User: Which surface of this target, a PIN domain nuclease from Verrucomicrobiota, does the nanobody cover?

Target: MNLLLDSNTVVWFLEGAPALSDKAANLIESLESRSMVSSVTPWELAVKTGLGKIRLPYRLDEEFDSALESMGFELIPLSRSALERTARLPGHHRDPFDRLLVAEAIEHGATLISPNEVFDHYGVKRVW

Starting nanobody: QVQLVESGGGLVQAGGSLRLSCAASGSISKIRYMGWYRQAPGKERELVAAISLRKQNTYYADSVKGRFTISRDNAKNTVYLQMNSLKPEDTAVYYCAAGRYLFSEGYWGQGTQVTVSS

The two are predicted to dock like this:
Amino acid sequence: MNLLLDSNTVVWFLEGAPALSDKAANLIESLESRSMVSSVTPWELAVKTGLGKIRLPYRLDEEFDSALESMGFELIPLSRSALERTARLPGHHRDPFDRLLVAEAIEHGATLISPNEVFDHYGVKRVW
Amino acid sequence: QVQLVESGGGLVQAGGSLRLSCAASGSISKIRYMGWYRQAPGKERELVAAISLRKQNTYYADSVKGRFTISRDNAKNTVYLQMNSLKPEDTAVYYCAAGRYLFSEGYWGQGTQVTVSS
Repeated sequence: MNLLLDSNTVVWFLEGAPALSDKAANLIESLESRSMVSSVTPWELAVKTGLGKIRLPYRLDEEFDSALESMGFELIPLSRSALERTARLPGHHRDPFDRLLVAEAIEHGATLISPNEVFDHYGVKRVW
Repeated sequence: QVQLVESGGGLVQAGGSLRLSCAASGSISKIRYMGWYRQAPGKERELVAAISLRKQNTYYADSVKGRFTISRDNAKNTVYLQMNSLKPEDTAVYYCAAGRYLFSEGYWGQGTQVTVSS
């Protein structure tokens, strides 16, 4: 099963946060799951850190990549086709990171692992 | 309840090596990661190295990459930290840790002192 994790899911999984649902955790831990992380996720986390909204126990450079690799998570490259797709998405919301995740989920045939119900409007599968 | 028993710390000269071990016992079926944190005086505890028990992937902090190697012996539920090319800045209390998540504060050992003299 191809999974695409939103930025909150990545952080919550790395840190064992209470906000992480048991369903999401079990799905990510399955040996049959392929967990993908967008290349823009570290950018989104840097923005949140700079705004004081989160505090991370790791650097967002190669240390973050090492943490992802230790979990078997795949950092997927940003593609021009995904970017073009975001331009064609319906206007259900404005968050550019979320819109890109939708486009990447469609491109990779992935299920989004996210508590954000707005994703349901785009016809992508979402689990939480 | 999980119990972690550490050994192998001590005093060593810069450039030297030490091998730490940590044996896990108890209710270990839910543990996904084992690893080593360290805490130098006046510093926050930092994750140094960890190993995924199911996927066998490893994590290393940048400060120890290429010098430290984490490994495990599944038959004994034991994790080892081989520390080579030790530097004075590696001086710290090293804690074995285990949990479900990489940066989670699950279960801890008692700590073992590593001192690297110049």

Reply: It covers a mostly helical patch, where the target's hydrophobic Phe13, Leu14, Leu31 and Met71 lie among acidic residues such as Glu29, Glu63 and Glu69. Numbering is sequential, without an antibody scheme. All structures and effects here are computed, with outcomes judged from interface scores rather than experiments. Each design is compared with the reference, the best so far, initially the starting nanobody.

User: What does R32I do in CDR1?

Reply: It ranks worse. The binder's Arg32 forms a salt bridge with target Glu29, which isoleucine cannot make. Losing that charge pair may be why no reliable binding arrangement emerges.

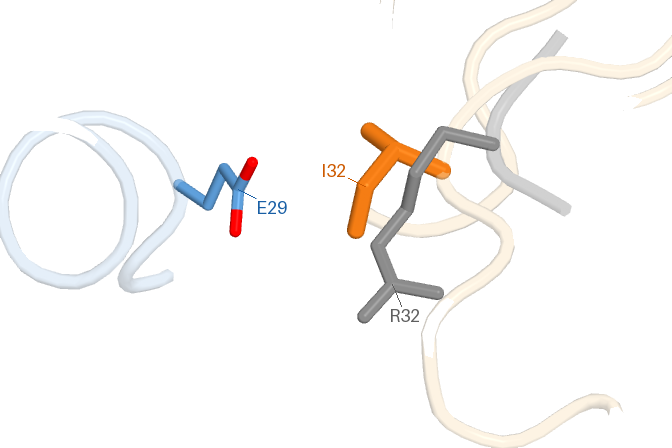
R32I near target Glu29, with the old side chain gray, the new one orange and target residues blue. Throughout, dashed lines are the polar contacts of just the one model drawn; the description keeps to bonds found in a majority of the models.

User: And Y59D in CDR2 with S104A in CDR3?

Reply: The pair is inferior by the score, and its placement is uncertain. The binder's Tyr59 rests against target Ser66 and Ala67, while its Ser104 only grazes target Leu14 and Glu15. Aspartate removes a ring and adds negative charge near an acidic helix, a plausible but unisolated cause.

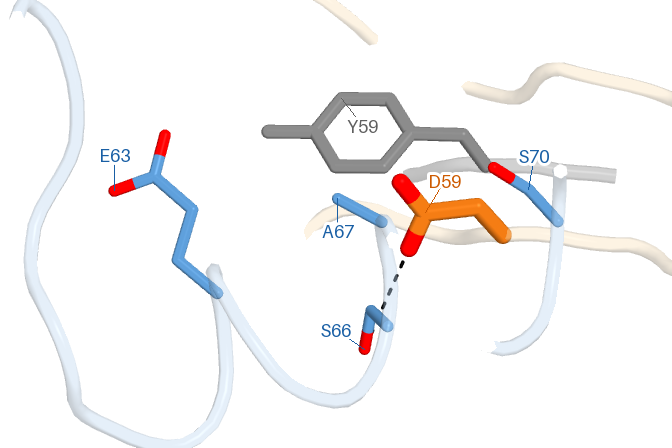
Y59D beside target Glu63, Ser66, Ala67 and Ser70.

User: What about K55R and N57L, both in CDR2?

Reply: This design ranks better and becomes the reference. Like the lysine, binder Arg55 lies against target Leu31, but its backbone hydrogen-bond partner shifts from target Met71 to Ser30. Binder Leu57 keeps contact with target Ser70 while giving up asparagine's bond to the target's Glu69 backbone. Binder Tyr59 also gains a hydrogen bond to target Glu63. Neither change can be credited alone.

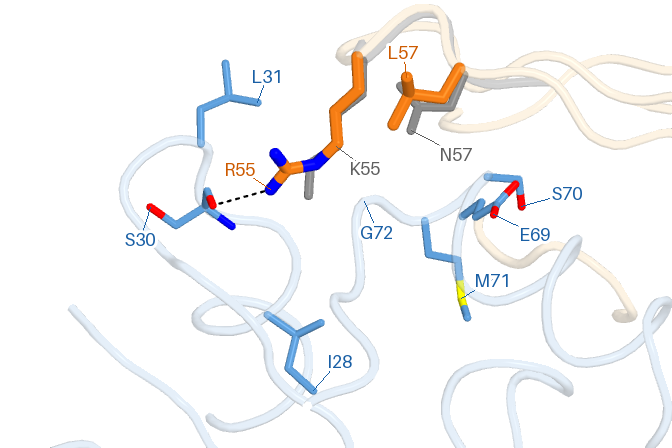
K55R and N57L with target Ser30, Leu31, Glu69, Ser70 and Met71.

User: How do R32Y and CDR3's F103S fare together?

Reply: They are predicted to be very damaging. Tyrosine cannot keep the salt bridge to target Glu29, and serine lacks the ring that binder Phe103 sets against target Leu14, Glu15 and Tyr58. Either loss could explain why the model cannot settle on a complex.

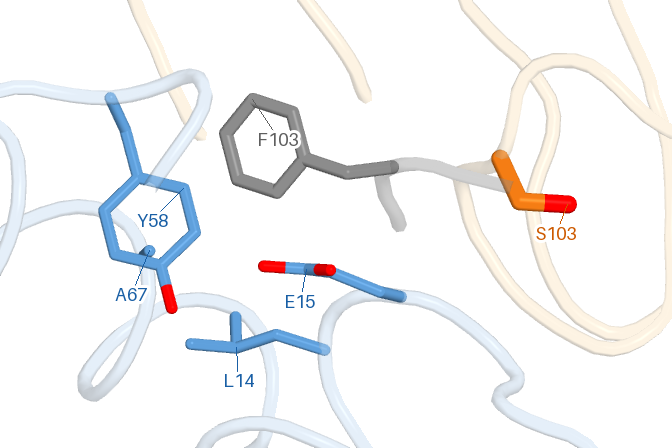
F103S laid onto the earlier design's pose, near target Leu14, Glu15 and Tyr58.

User: What happens with R55Y?

Reply: It ranks far worse, with no dependable placement. Binder Arg55 runs along target Leu31 and hydrogen-bonds to the target's Ser30 backbone. A rigid, neutral ring probably cannot stand in for a flexible, positively charged chain here.

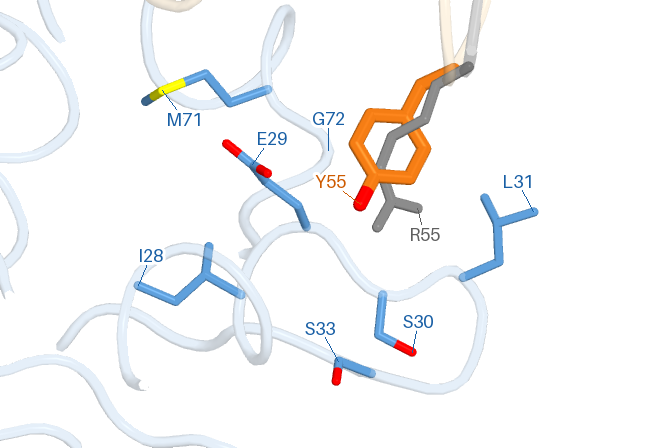
R55Y beside target Ser30 and Leu31.

User: And Y101G in CDR3?

Reply: It is predicted to be tolerated, ranking about level, so the reference stays. Binder Tyr101 covers target Phe13, Gly16 and Leu20, whereas glycine only skims that area. The hydrogen bonds to target Ser30 and Glu63 also disappear, but binder Arg32, Leu57 and Tyr59 gain contact with target Glu29, Met71 and Ser70, respectively, which may compensate.

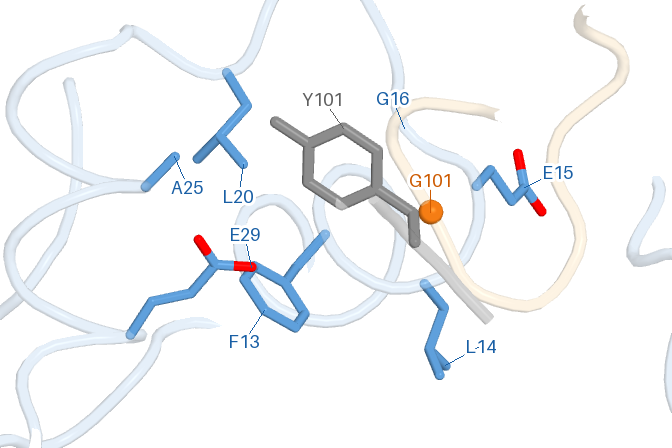
Y101G near target Phe13, Gly16 and Leu20.

User: What of R32Q, Y59N and CDR3's L102R combined?

Reply: By the score they are far inferior, and the docking is uncertain. Glutamine drops the charge facing target Glu29, asparagine removes the ring over target Glu63, Ser66 and Ala67, and arginine puts a charge where leucine meets target Ala67. Their shares cannot be separated.

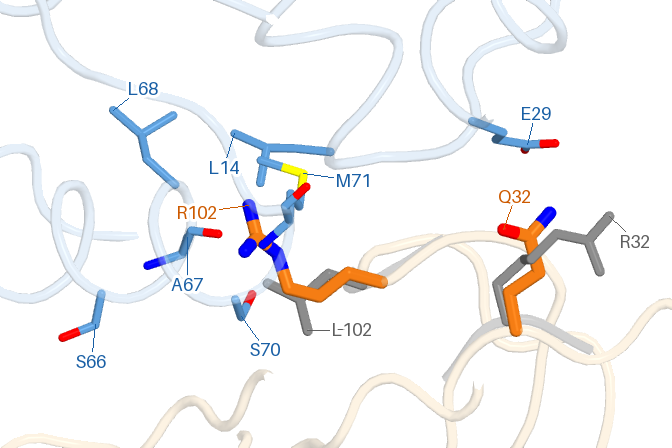
L102R and R32Q laid onto the earlier design's pose, near target Ala67 and Glu29.

User: What does F103R do alone?

Reply: The prediction is severe damage, with no convincing complex. Binder Phe103 makes a backbone-to-backbone hydrogen bond with target Leu14 and nestles against target Leu14, Glu15 and Tyr58. Arginine could in principle keep that bond, so the hydrophobic ring is probably what matters.

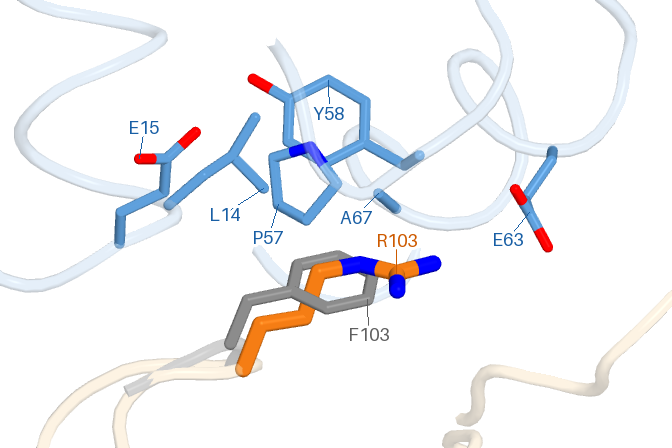
F103R laid onto the earlier design's pose, near target Leu14, Glu15 and Tyr58.

User: And L102W?

Reply: It ranks much worse and cannot be placed reliably. Binder Leu102 sits against target Ala67. Tryptophan is also hydrophobic but considerably bulkier, which suggests that space here is tight.

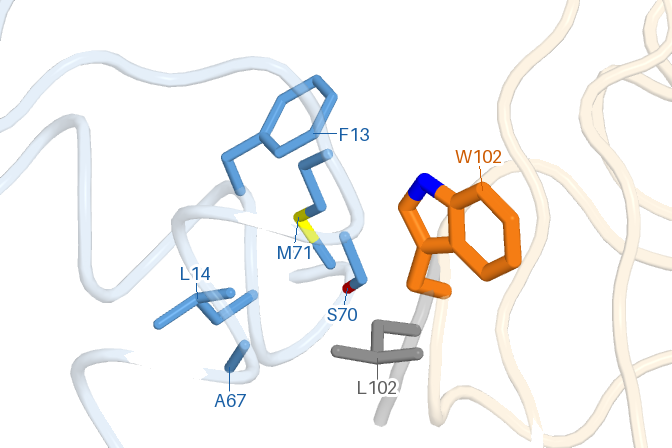
L102W among target Leu14, Ala67 and Met71.

User: How about S52N in CDR2?

Reply: It is far superior by the score and is the new reference. Binder Ser52 hardly reaches target Ser70, while the longer asparagine hydrogen-bonds to that residue's backbone, perhaps steadying the loop. Binder Arg55 gains a bond to the target's Met71 backbone, binder Leu57 reaches target Glu69, and framework Glu44 forms a salt bridge with the target's own Arg55. The hydrogen bond to target Glu63 is lost.

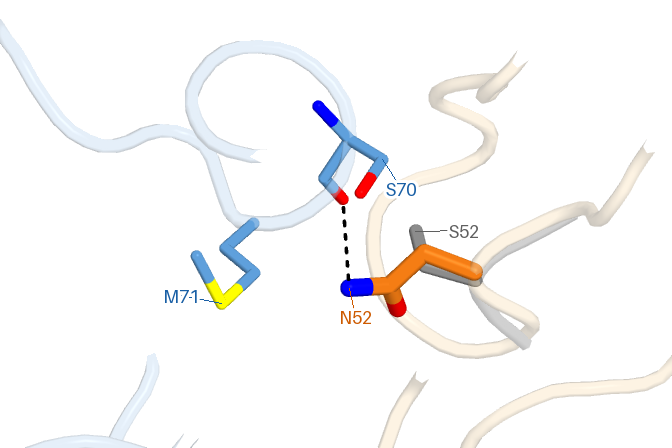
S52N beside target Ser70 and Met71.

User: What follows from L57H, T58S and Y59Q in CDR2?

Reply: The trio ranks far worse, leaving the binding arrangement unclear. In the reference, binder Leu57 lies on target Glu69 and Ser70, binder Tyr59 covers target Ser66 and Ala67, and binder Thr58 is peripheral. Replacing both the leucine and the ring with more polar groups may loosen the fit along this helix.

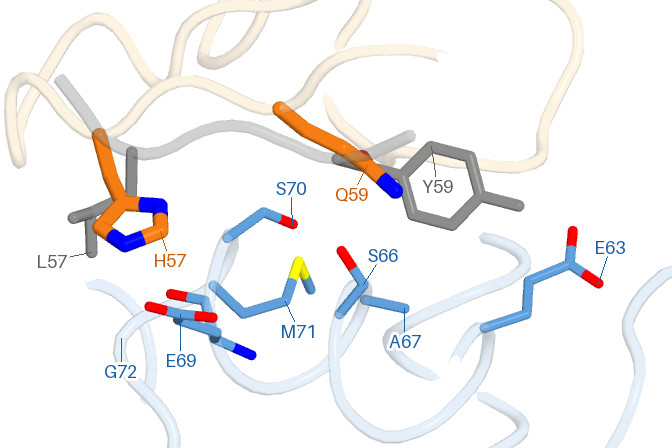
L57H and Y59Q along target Ser66, Ala67, Glu69 and Ser70.

User: And Y33R in CDR1?

Reply: Heavy damage is predicted, and no trustworthy pose appears. Binder Tyr33 only brushes target Ser70 and Met71, so lost contacts explain little. A charge may be unwelcome beside the methionine.

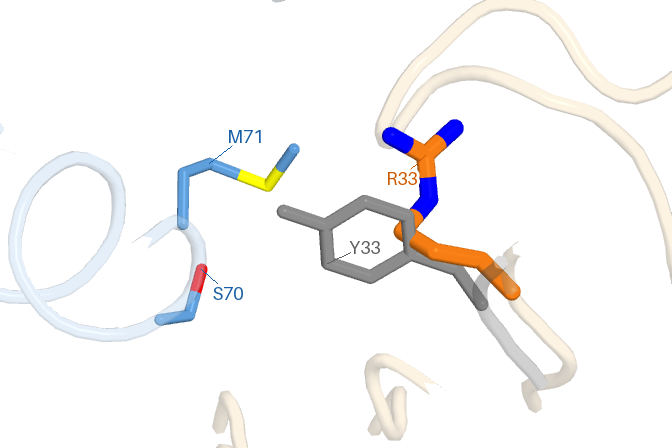
Y33R near target Ser70 and Met71.

User: What about L57H with L102H?

Reply: This design is markedly inferior by the score, with its position unresolved. One leucine meets target Glu69 and Ser70; the other touches target Leu14 and Ala67 and bonds to that leucine's backbone. Polar, flat histidine may fit either site poorly.

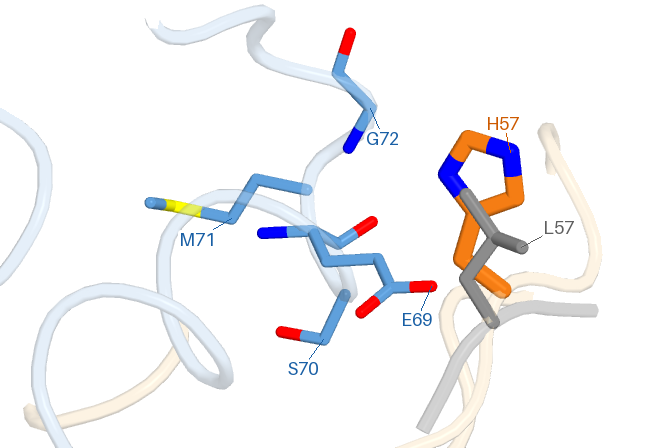
L57H beside target Glu69, Ser70, Met71 and Gly72.

User: How does L57R fare?

Reply: It is predicted to be advantageous and takes over as the reference. Arginine keeps leucine's contacts with target Glu69 and Ser70, extends to target Gly72 and adds a salt bridge with target Glu69. Its long stem and charged tip seem to suit this acidic spot. Binder Tyr33 also gains a hydrogen bond to target Ser70 and contact with target Met71, though binder Leu102 loses its packing against target Leu14.

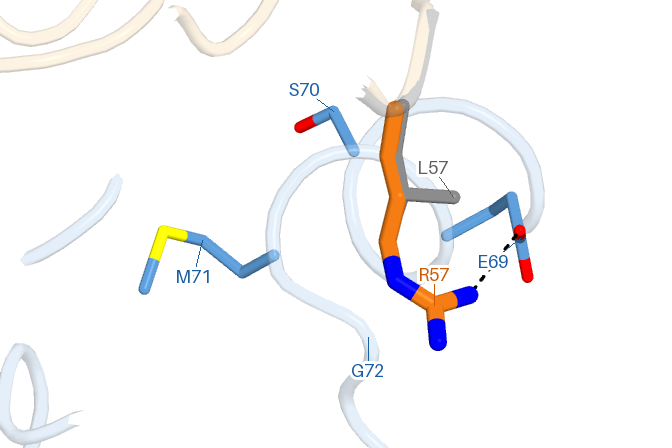
L57R with target Glu69, Ser70 and Gly72.

User: And Y33I, Y101F and S104G together?

Reply: They rank better, so all three enter the reference. Binder Ile33 keeps contact with target Met71 without tyrosine's bond to target Ser70. Binder Phe101 still covers target Phe13, Gly16 and Leu20, and binder Gly104 remains marginal. Binder Asn52 now touches target Met71, while binder Arg32 loses its salt bridge to target Glu29. These contacts do not clearly explain the gain or single out one change.

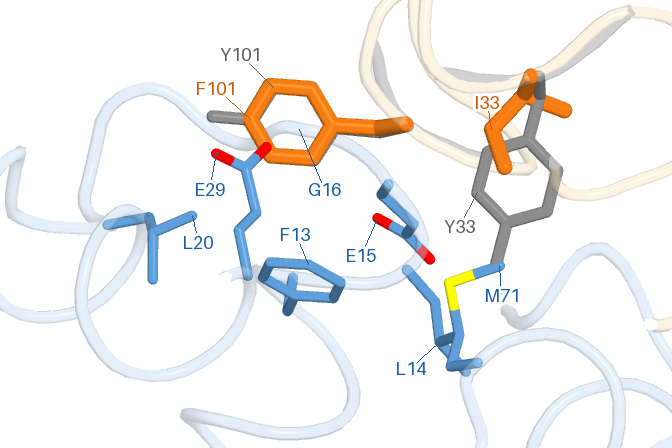
Y101F and Y33I near target Phe13, Gly16, Leu20 and Met71.

User: What do I33L and Y59M do?

Reply: They rank far worse, although leucine still meets target Met71 and methionine still meets target Ser66 and Ala67. The salt bridge from binder Arg32 returns, but binder Asn52 and Arg57 lose packing against target Met71 and Glu69, respectively, and binder Tyr60 loses a backbone hydrogen bond to target Ser66. Side-chain shape may matter, but the contacts hardly account for so large a drop.

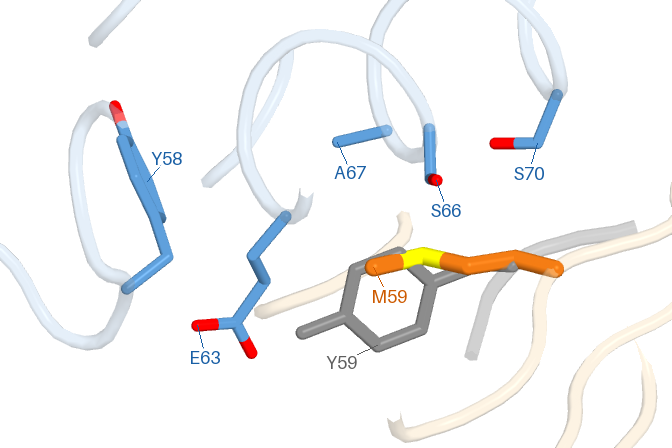
Y59M beside target Ser66 and Ala67.

User: And Y59Q with F103V?

Reply: The pair is predicted to be strongly damaging and yields no credible complex. Glutamine replaces the ring over target Ser66 and Ala67, and valine is probably too short to span target Leu14, Glu15, Pro57 and Tyr58 as phenylalanine does. Either could be responsible.

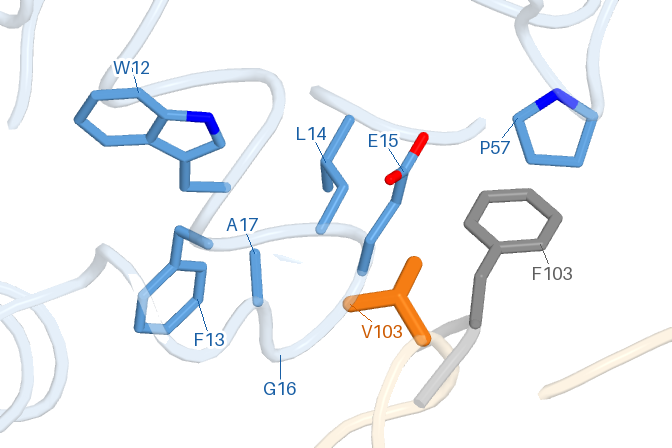
F103V laid onto the earlier design's pose, near target Leu14, Glu15 and Pro57.

User: Which design is best overall, and what does this target want?

Reply: The best carries Y33I, S52N, K55R, N57R, Y101F and S104G. It ranks far better than the start, with a confidently predicted interface.

Final nanobody: QVQLVESGGGLVQAGGSLRLSCAASGSISKIRIMGWYRQAPGKERELVAAINLRRQRTYYADSVKGRFTISRDNAKNTVYLQMNSLKPEDTAVYYCAAGRFLFGEGYWGQGTQVTVSS

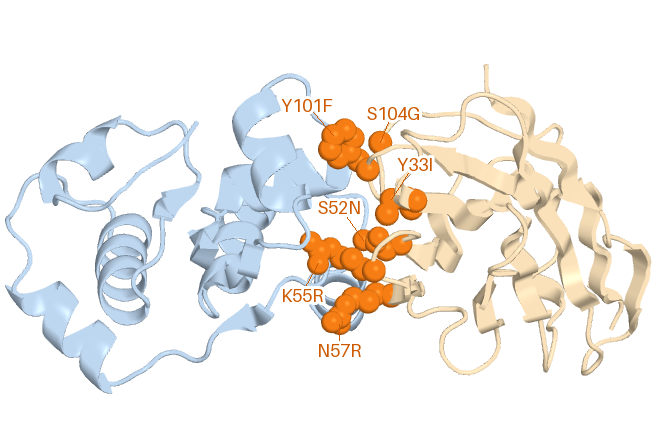
The whole final complex, with the target pale blue, the binder pale orange and side chains that differ from the start as orange spheres.

The predictions favor a hydrophobic CDR3, with binder Phe103 against target Leu14 and Tyr58 and a modestly sized leucine at binder position 102 against target Ala67 and Met71. In CDR2 they favor asparagine at 52 for the target's Ser70 backbone, a long basic chain at 55 beside target Leu31, and arginine at 57 for target Glu69. Binder Tyr59 appears worth keeping, though it is only replaced alongside other changes. So does binder Arg32, although in the final model it is binder Arg100 that pairs with target Glu29.

Binder position 101 is more forgiving, and 33 accepts tyrosine or isoleucine beside target Met71. The predictions disfavor arginine at binder positions 33 and 103, isoleucine at 32, tyrosine at 55 and tryptophan at 102.